A phenylalanine on a β-strand marked this site, forming an aromatic patch with a nearby tyrosine amid many charged side chains. The target was a MaoC-like domain-containing protein from Bacillales.

Target sequence: MTYEDFSEGQLFQTPAVFMTKEEIMTFADQYDPQYFHVDEKRADKSHFNDIIASGFHTIGKVWAEFIKLDVLGEDCIGGLGADEIRWKRPVYPKDYLKADIQVTKIAADDQKNRGVVTLYFDVKNQKEKTVLTFFTDVVVAGSREQSN

The starting design was a helical minibinder of 73 residues: MTFEEAMEADISGFTSAELSEVRKPLEIRMQDSRRAILALDDPNSPEGRRLAREYSAAGARVRGVDAVEDAIP

Every structure and binding outcome here came from computation, and nothing was measured.

The binder's second helix lay across the target's strands, over Tyr120 and Phe135, while its third helix and tail reached the target loops carrying Glu84, Lys88, Arg89 and Lys129. Each round edited the binder and was compared with the current lead, initially the starting design.

Round 1 changed alanine 17 to arginine, lysine 24 to glutamate and isoleucine 72 to leucine, and predicted binding was sharply reduced. The variant could not be placed reliably on the target. Binder Lys24 had hydrogen-bonded to target Gln102 and rested on Tyr120, Ile72 had held target Lys129, and Ala17 had lacked a steady partner. Glutamate cannot donate lysine's hydrogen bond, which was one possible cause.

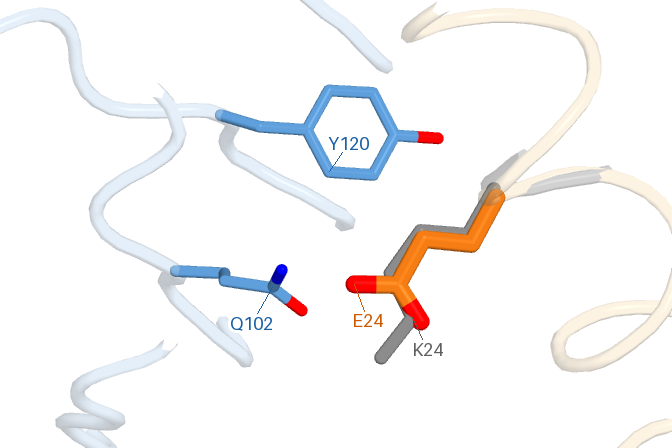
Lysine 24 to glutamate, overlaid on the earlier pose near target Gln102 and Tyr120, with the old side chain gray, the new one orange and target residues blue. In every panel, a dashed line is a polar contact in that particular model; the discussion ignores those that don't recur across predictions.

Round 2 changed serine 16 to aspartate, arginine 35 to glutamate and glutamate 69 to tyrosine. The calculation strongly disfavored it and found no dependable pose. Binder Arg35 had formed salt bridges with target Asp83 and Asp137, where a glutamate would probably be repelled. Binder Ser16 and Glu69 had both leaned on the target's Lys129 loop, so those edits may have contributed.

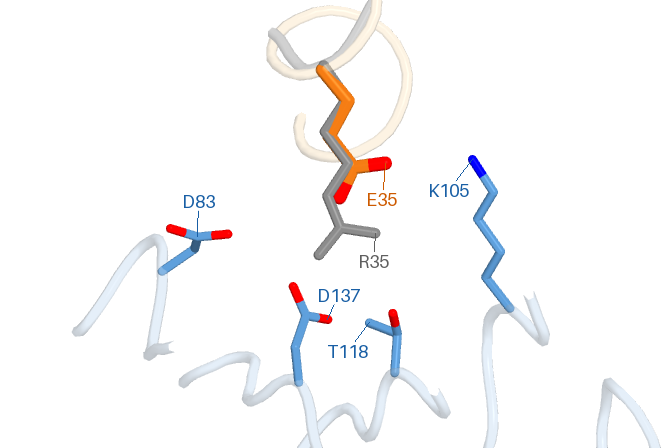
Arginine 35 to glutamate, overlaid on the earlier pose near target Asp83, Lys105 and Asp137.

In round 3, glutamate 27 to aspartate and glycine 59 to asparagine came out ahead in the prediction. The shorter binder Asp27 gave up contact with target Lys88 and Thr133, but still hydrogen-bonded to Tyr120 and sat against both aromatic rings. Binder Glu69 gained a salt bridge to target Arg89. Position 59 had no steady contact either way, though replacing glycine may have stiffened its helix. Both edits entered the current lead.

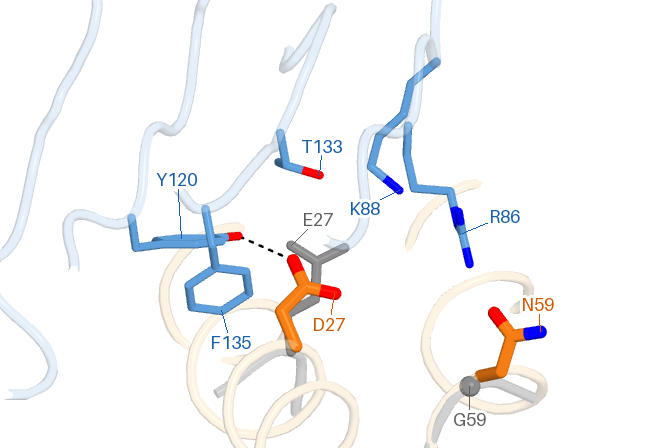
Glutamate 27 to aspartate and glycine 59 to asparagine, with target Arg86, Lys88, Tyr120 and Phe135.

Round 4 changed phenylalanine 14 to methionine, alanine 52 to glutamine and serine 56 to aspartate, and predicted binding was improved. None of these positions steadily touched the target before or after, so the contacts offered no explanation. All three edits were carried forward.

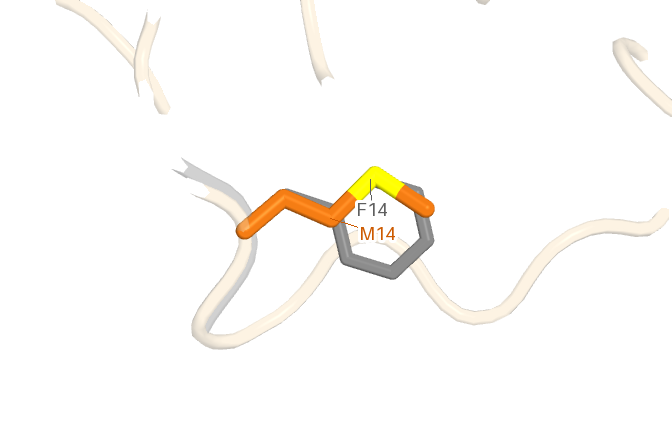
Phenylalanine 14 to methionine, with no target residue near enough to draw.

For round 5, arginine 23 to methionine, glutamate 69 to lysine and aspartate 70 to tyrosine, the predicted effect was strongly negative. No trustworthy pose emerged. Binder Glu69 and Asp70 had both paired with target Arg89, and the edits removed those acids while adding a positive charge near a basic loop. Methionine also lacked the polar tip suited to binder Arg23's hydrogen bond with target Thr130.

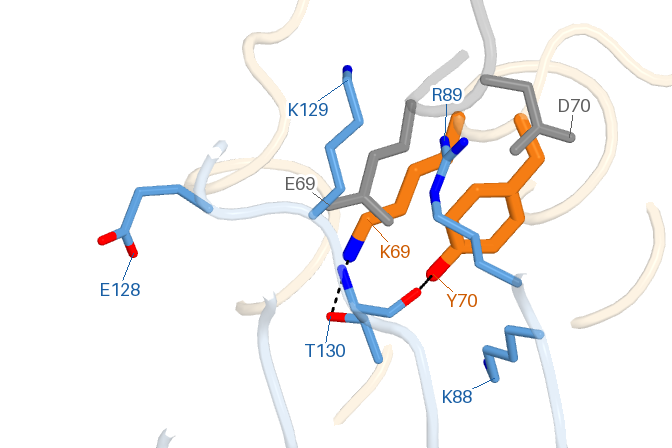
Glutamate 69 to lysine and aspartate 70 to tyrosine, with target Lys88, Arg89 and Lys129.

Round 6 took lysine 24 to phenylalanine, aspartate 27 to leucine and arginine 34 to tyrosine, and fell far behind in the prediction. Binder Phe24 and Leu27 settled against target Tyr120 and its neighbors, but the hydrogen bonds to Gln102 and Tyr120 disappeared. Binder Tyr34 only grazed target Asp83, whereas arginine had formed a salt bridge with Glu84. Extra nonpolar contact and a new hydrogen bond from binder Asn59 to target Arg86 apparently could not repay these losses.

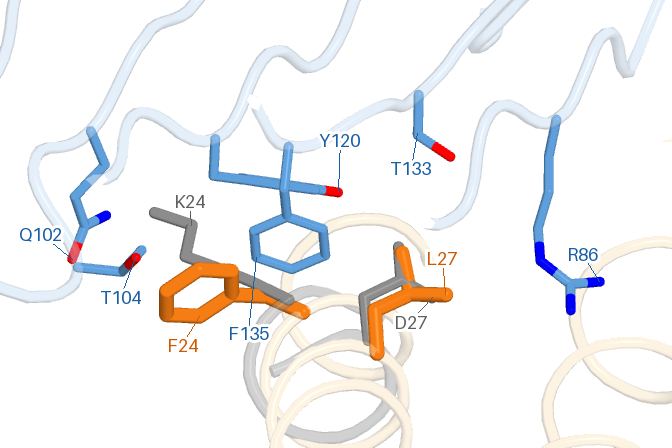
Aspartate 27 to leucine and lysine 24 to phenylalanine, with target Gln102, Thr104, Tyr120 and Phe135.

Round 7 changed threonine 15 to serine, asparagine 59 to aspartate and arginine 63 to glutamate, leaving predicted binding essentially unchanged. Neither the old nor the new side chains engaged the target steadily, which may be why the added negative charge was tolerated. The current lead stayed as it was.

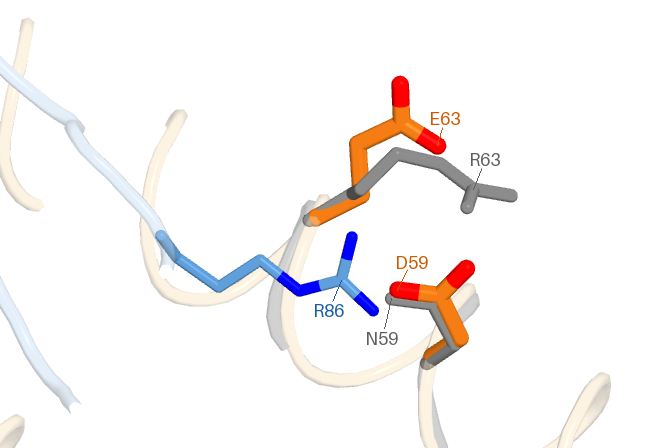
Asparagine 59 to aspartate and arginine 63 to glutamate, with target Arg86.

In round 8, arginine 23 to lysine and glutamate 69 to proline were heavily disfavored by the calculation. The binder had no convincing placement. Lysine preserved the charge at position 23, but not the reach or shape of the arginine that had met target Thr130. Proline removed the acid facing target Arg89 and, lacking a backbone amide hydrogen, may have distorted the end of the third helix.

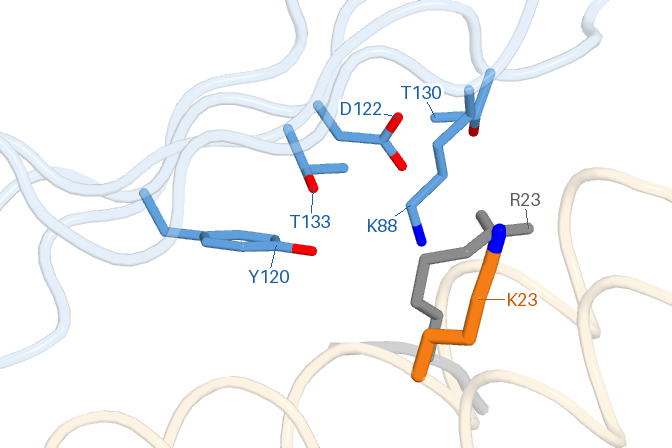
Arginine 23 to lysine, with target Lys88, Asp122 and Thr130.

Round 9 changed tyrosine 55 to arginine, glutamate 69 to glutamine and isoleucine 72 to tryptophan, and predicted binding was greatly reduced. Binder Tyr55 had hydrogen-bonded to target Glu84 and Arg86, and Ile72 had held target Lys129, but neither replacement found a steady partner. Binder Gln69 kept its contacts with target Lys129 and the Thr130 backbone but, being neutral, lost the Arg89 salt bridge. Several attachment points thus went together, and none could be singled out.

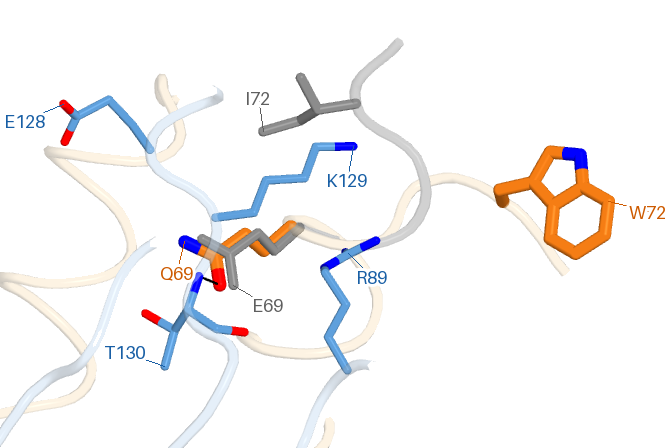
Glutamate 69 to glutamine and isoleucine 72 to tryptophan, with target Arg89, Lys129 and Thr130.

Round 10, with serine 20 to lysine, aspartate 27 to valine and aspartate 70 to tryptophan, was far inferior by the score. Its pose was unresolved. Binder Ser20 had hydrogen-bonded to target Asp122 and Thr130, a close approach that a long lysine might crowd. Valine and tryptophan could not reproduce the aspartates' hydrogen bond to target Tyr120 and salt bridge to Arg89, respectively.

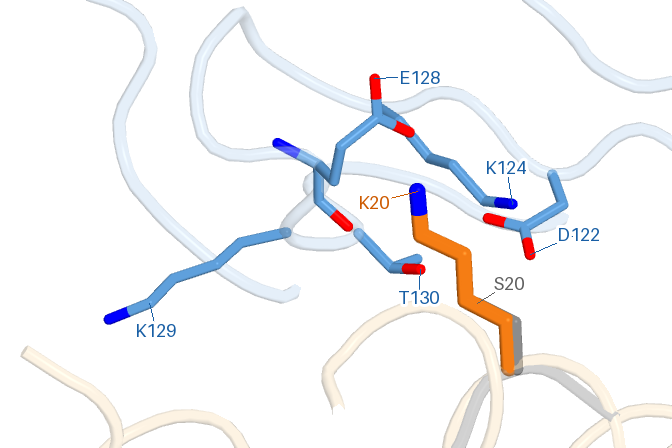
Serine 20 to lysine, overlaid on the earlier pose near target Asp122, Lys124 and Thr130.

Round 11 changed arginine 23 to histidine, arginine 34 to tyrosine and arginine 35 to tyrosine, with a large negative predicted effect. The modelling settled on no reliable arrangement. The target's acidic cluster of Asp83, Glu84 and Asp137 lost both of its arginine partners, and neutral rings presumably could not stand in for them. The shorter histidine may also have failed to reach target Thr130.

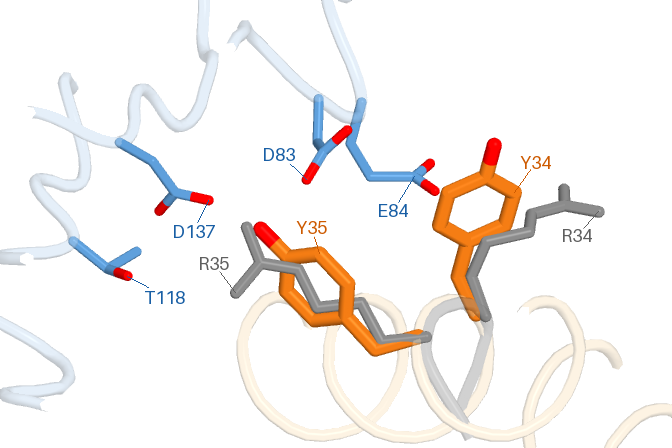
Arginine 35 to tyrosine and arginine 34 to tyrosine, overlaid on the earlier pose near target Asp83, Glu84 and Asp137.

In round 12, methionine 30 to alanine, glutamine 31 to glutamate and glycine 64 to glutamate were favored by the calculation. Binder Glu31 stayed on target Phe135 but traded a hydrogen bond to Asp83 for an awkward closeness to the like charges of Asp83 and Glu84. Binder Arg34, however, now packed against and formed salt bridges with both acids, while Tyr55 lost its hydrogen bond to target Arg86.

Removing binder Met30, which had only brushed the target, may have given Arg34 room, or Glu31 may have helped orient it. Position 64 made no steady contact before or after. All three edits joined the current lead, their separate shares unknown.

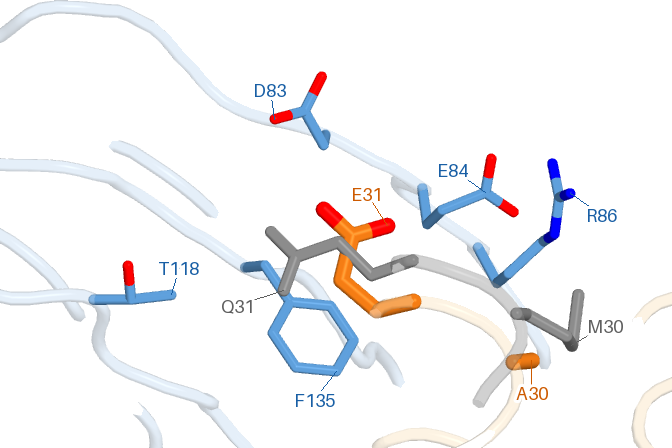
Glutamine 31 to glutamate and methionine 30 to alanine, with target Asp83, Glu84, Arg86 and Phe135.

Round 13 changed lysine 24 to leucine, glutamate 31 to lysine and proline 73 to asparagine, and came out behind in the prediction. Lysine might seem a natural match for the target's acids, yet binder Lys31 merely rested on target Asp83 and Phe135. Binder Arg34 lost its hold on that aspartate, perhaps displaced by the new positive neighbor. Binder Leu24 kept target Tyr120 but not Gln102, and position 73 lost its faint touch on target Lys129.

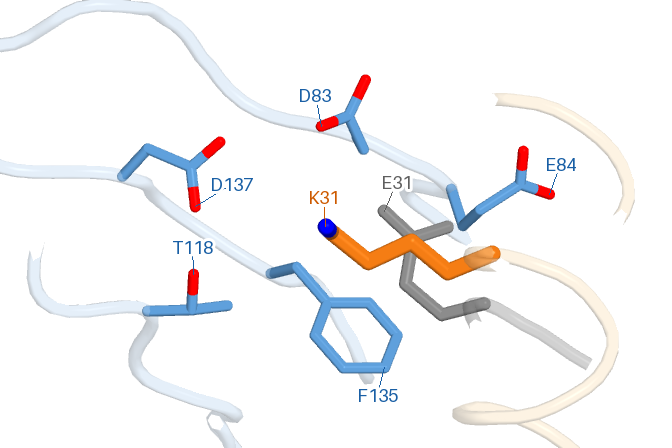
Glutamate 31 to lysine, with target Asp83, Glu84 and Phe135.

Round 14 took arginine 34 to phenylalanine, arginine 35 to glutamine and glutamate 69 to serine, and predicted binding was severely reduced. No credible pose remained. These binder residues had formed salt bridges to the target's acidic cluster and to Arg89, and Arg35 had also hydrogen-bonded to target Thr118. Neutral replacements probably loosened both sides of the interface at once.

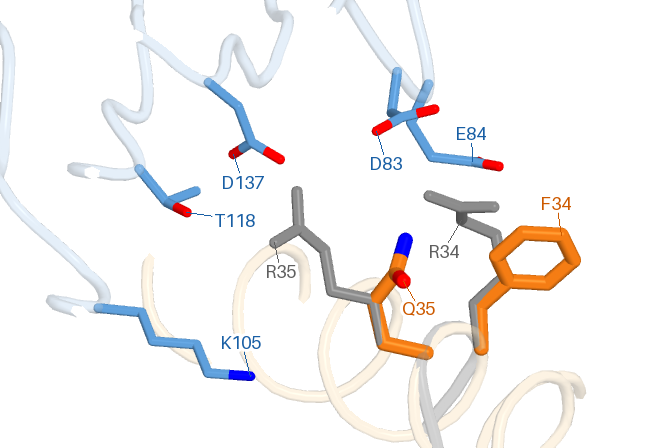
Arginine 34 to phenylalanine and arginine 35 to glutamine, overlaid on the earlier pose near target Asp83, Glu84, Thr118 and Asp137.

For round 15, serine 16 to methionine and valine 62 to alanine, the predicted effect was negative. Binder Met16 lay against target Glu128 and Lys129 as serine had, but binder Ser20 exchanged its hydrogen bonds with target Asp122 and Thr130 for one with Lys124. The larger side chain may have nudged that end of the helix aside. Position 62 lost only a glancing contact with target Lys88.

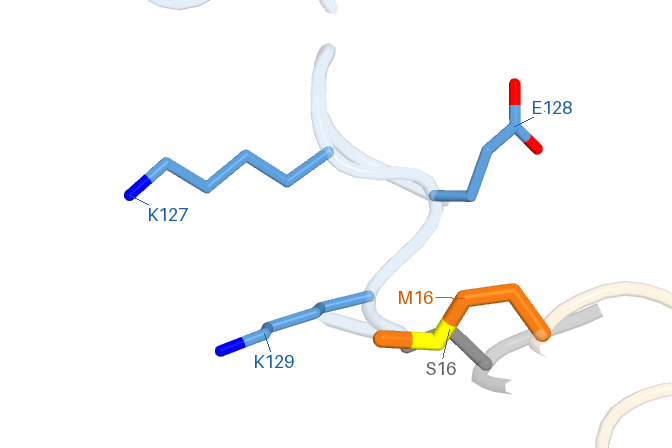
Serine 16 to methionine, with target Lys127, Glu128 and Lys129.

Round 16 changed aspartate 10 to phenylalanine, glycine 13 to aspartate and lysine 24 to arginine, and was strongly disfavored by the calculation. Binder Arg24 still hydrogen-bonded to target Gln102 and lay on Tyr120, though it no longer packed against Gln102. The two loop positions had no steady target contact in either design. These small differences did not explain so large a drop.

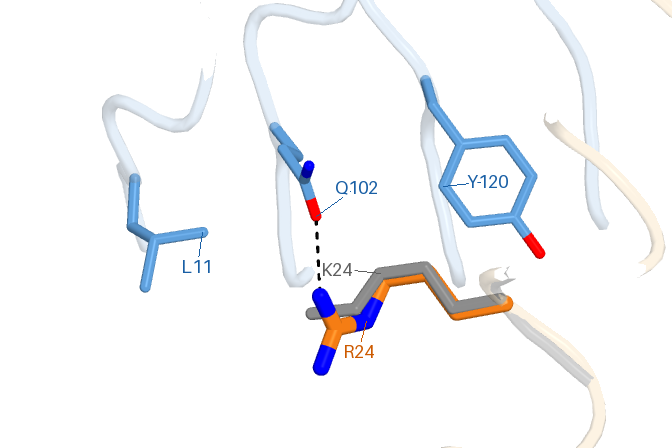
Lysine 24 to arginine, with target Leu11, Gln102 and Tyr120.

In round 17, serine 20 to tyrosine, glutamate 31 to valine and aspartate 70 to tryptophan finished well behind in the prediction. Binder Tyr20 spread over target Asp100, Asp122 and Lys124 without serine's hydrogen bonds. Binder Trp70 lay on target Lys88 and Arg89 and made a backbone hydrogen bond to Lys129, but the salt bridge was gone. Binder Val31 touched target Glu84 and Phe135, while Arg34 again let go of target Asp83. New contacts, including binder Arg23's salt bridge to target Asp122, seemed insufficient compensation.

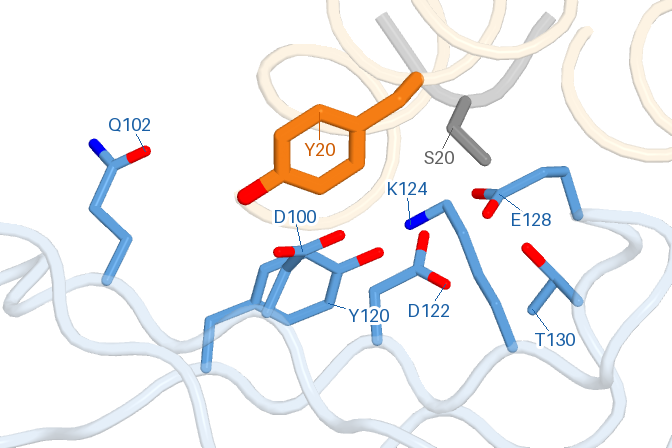
Serine 20 to tyrosine, with target Asp100, Asp122, Lys124 and Thr130.

Round 18 changed lysine 24 to leucine and glutamate 69 to aspartate, and predicted binding was about the same. Binder Leu24 rested on target Gln102 and Tyr120 without a hydrogen bond. Binder Asp69 lost target Arg89 but made a backbone hydrogen bond to Lys129. Elsewhere, binder Arg23 paired with target Asp122, and Ile28 left target Phe135. Neither the Gln102 hydrogen bond nor this Arg89 salt bridge therefore seemed indispensable, and round 13's decline may have owed more to its other edits. The current lead was retained.

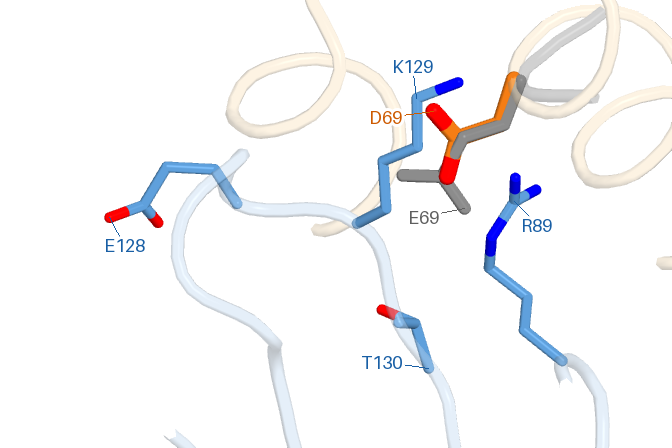
Glutamate 69 to aspartate, with target Arg89, Glu128, Lys129 and Thr130.

The best design overall came from round 12 and also carried the edits of rounds 3 and 4. It was far ahead of the start in the prediction, with a confidently modelled interface.

Final sequence: MTFEEAMEADISGMTSAELSEVRKPLDIRAEDSRRAILALDDPNSPEGRRLQREYDAANARVREVDAVEDAIP

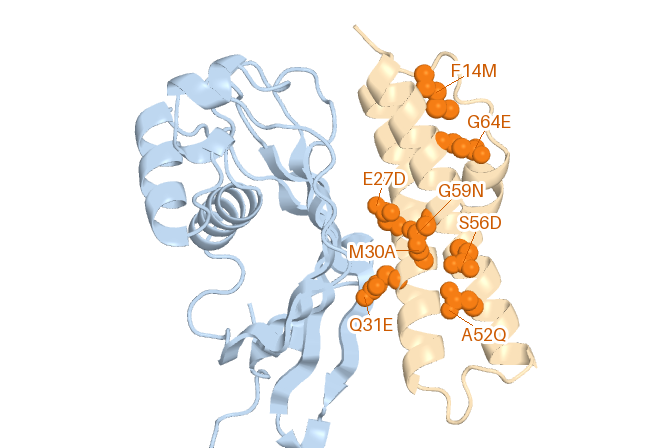
The final complex, with the target pale blue, the binder pale orange and side chains that differ from the start as orange spheres.

Because edits always came in groups, the preferences at single positions remained inferences. The predictions favored a largely polar second helix, with binder Asp27 hydrogen-bonding to target Tyr120 and Ile28 and Glu31 resting on Phe135. They favored arginines at binder positions 34 and 35 for target Asp83, Glu84 and Asp137, supported by binder Tyr55 on Glu84. Toward the helix's other end, they favored small serines at 16 and 20 and arginine at 23, near target Glu128, Asp122 and Thr130. Position 24 accommodated lysine or, in one combination, leucine.

Facing the target's Lys88, Arg89 and Lys129, the calculations favored acids at binder positions 66, 69 and 70, followed by Ile72, although position 66 was never varied. Aspartate was tolerated at 69, whereas every variant without an acid there fell far behind. The predictions argued against removing or reversing the paired charges, adding bulk at 16 or 20, and trading the binder's polar contacts for aromatic or aliphatic ones, even beside the target's own aromatic patch.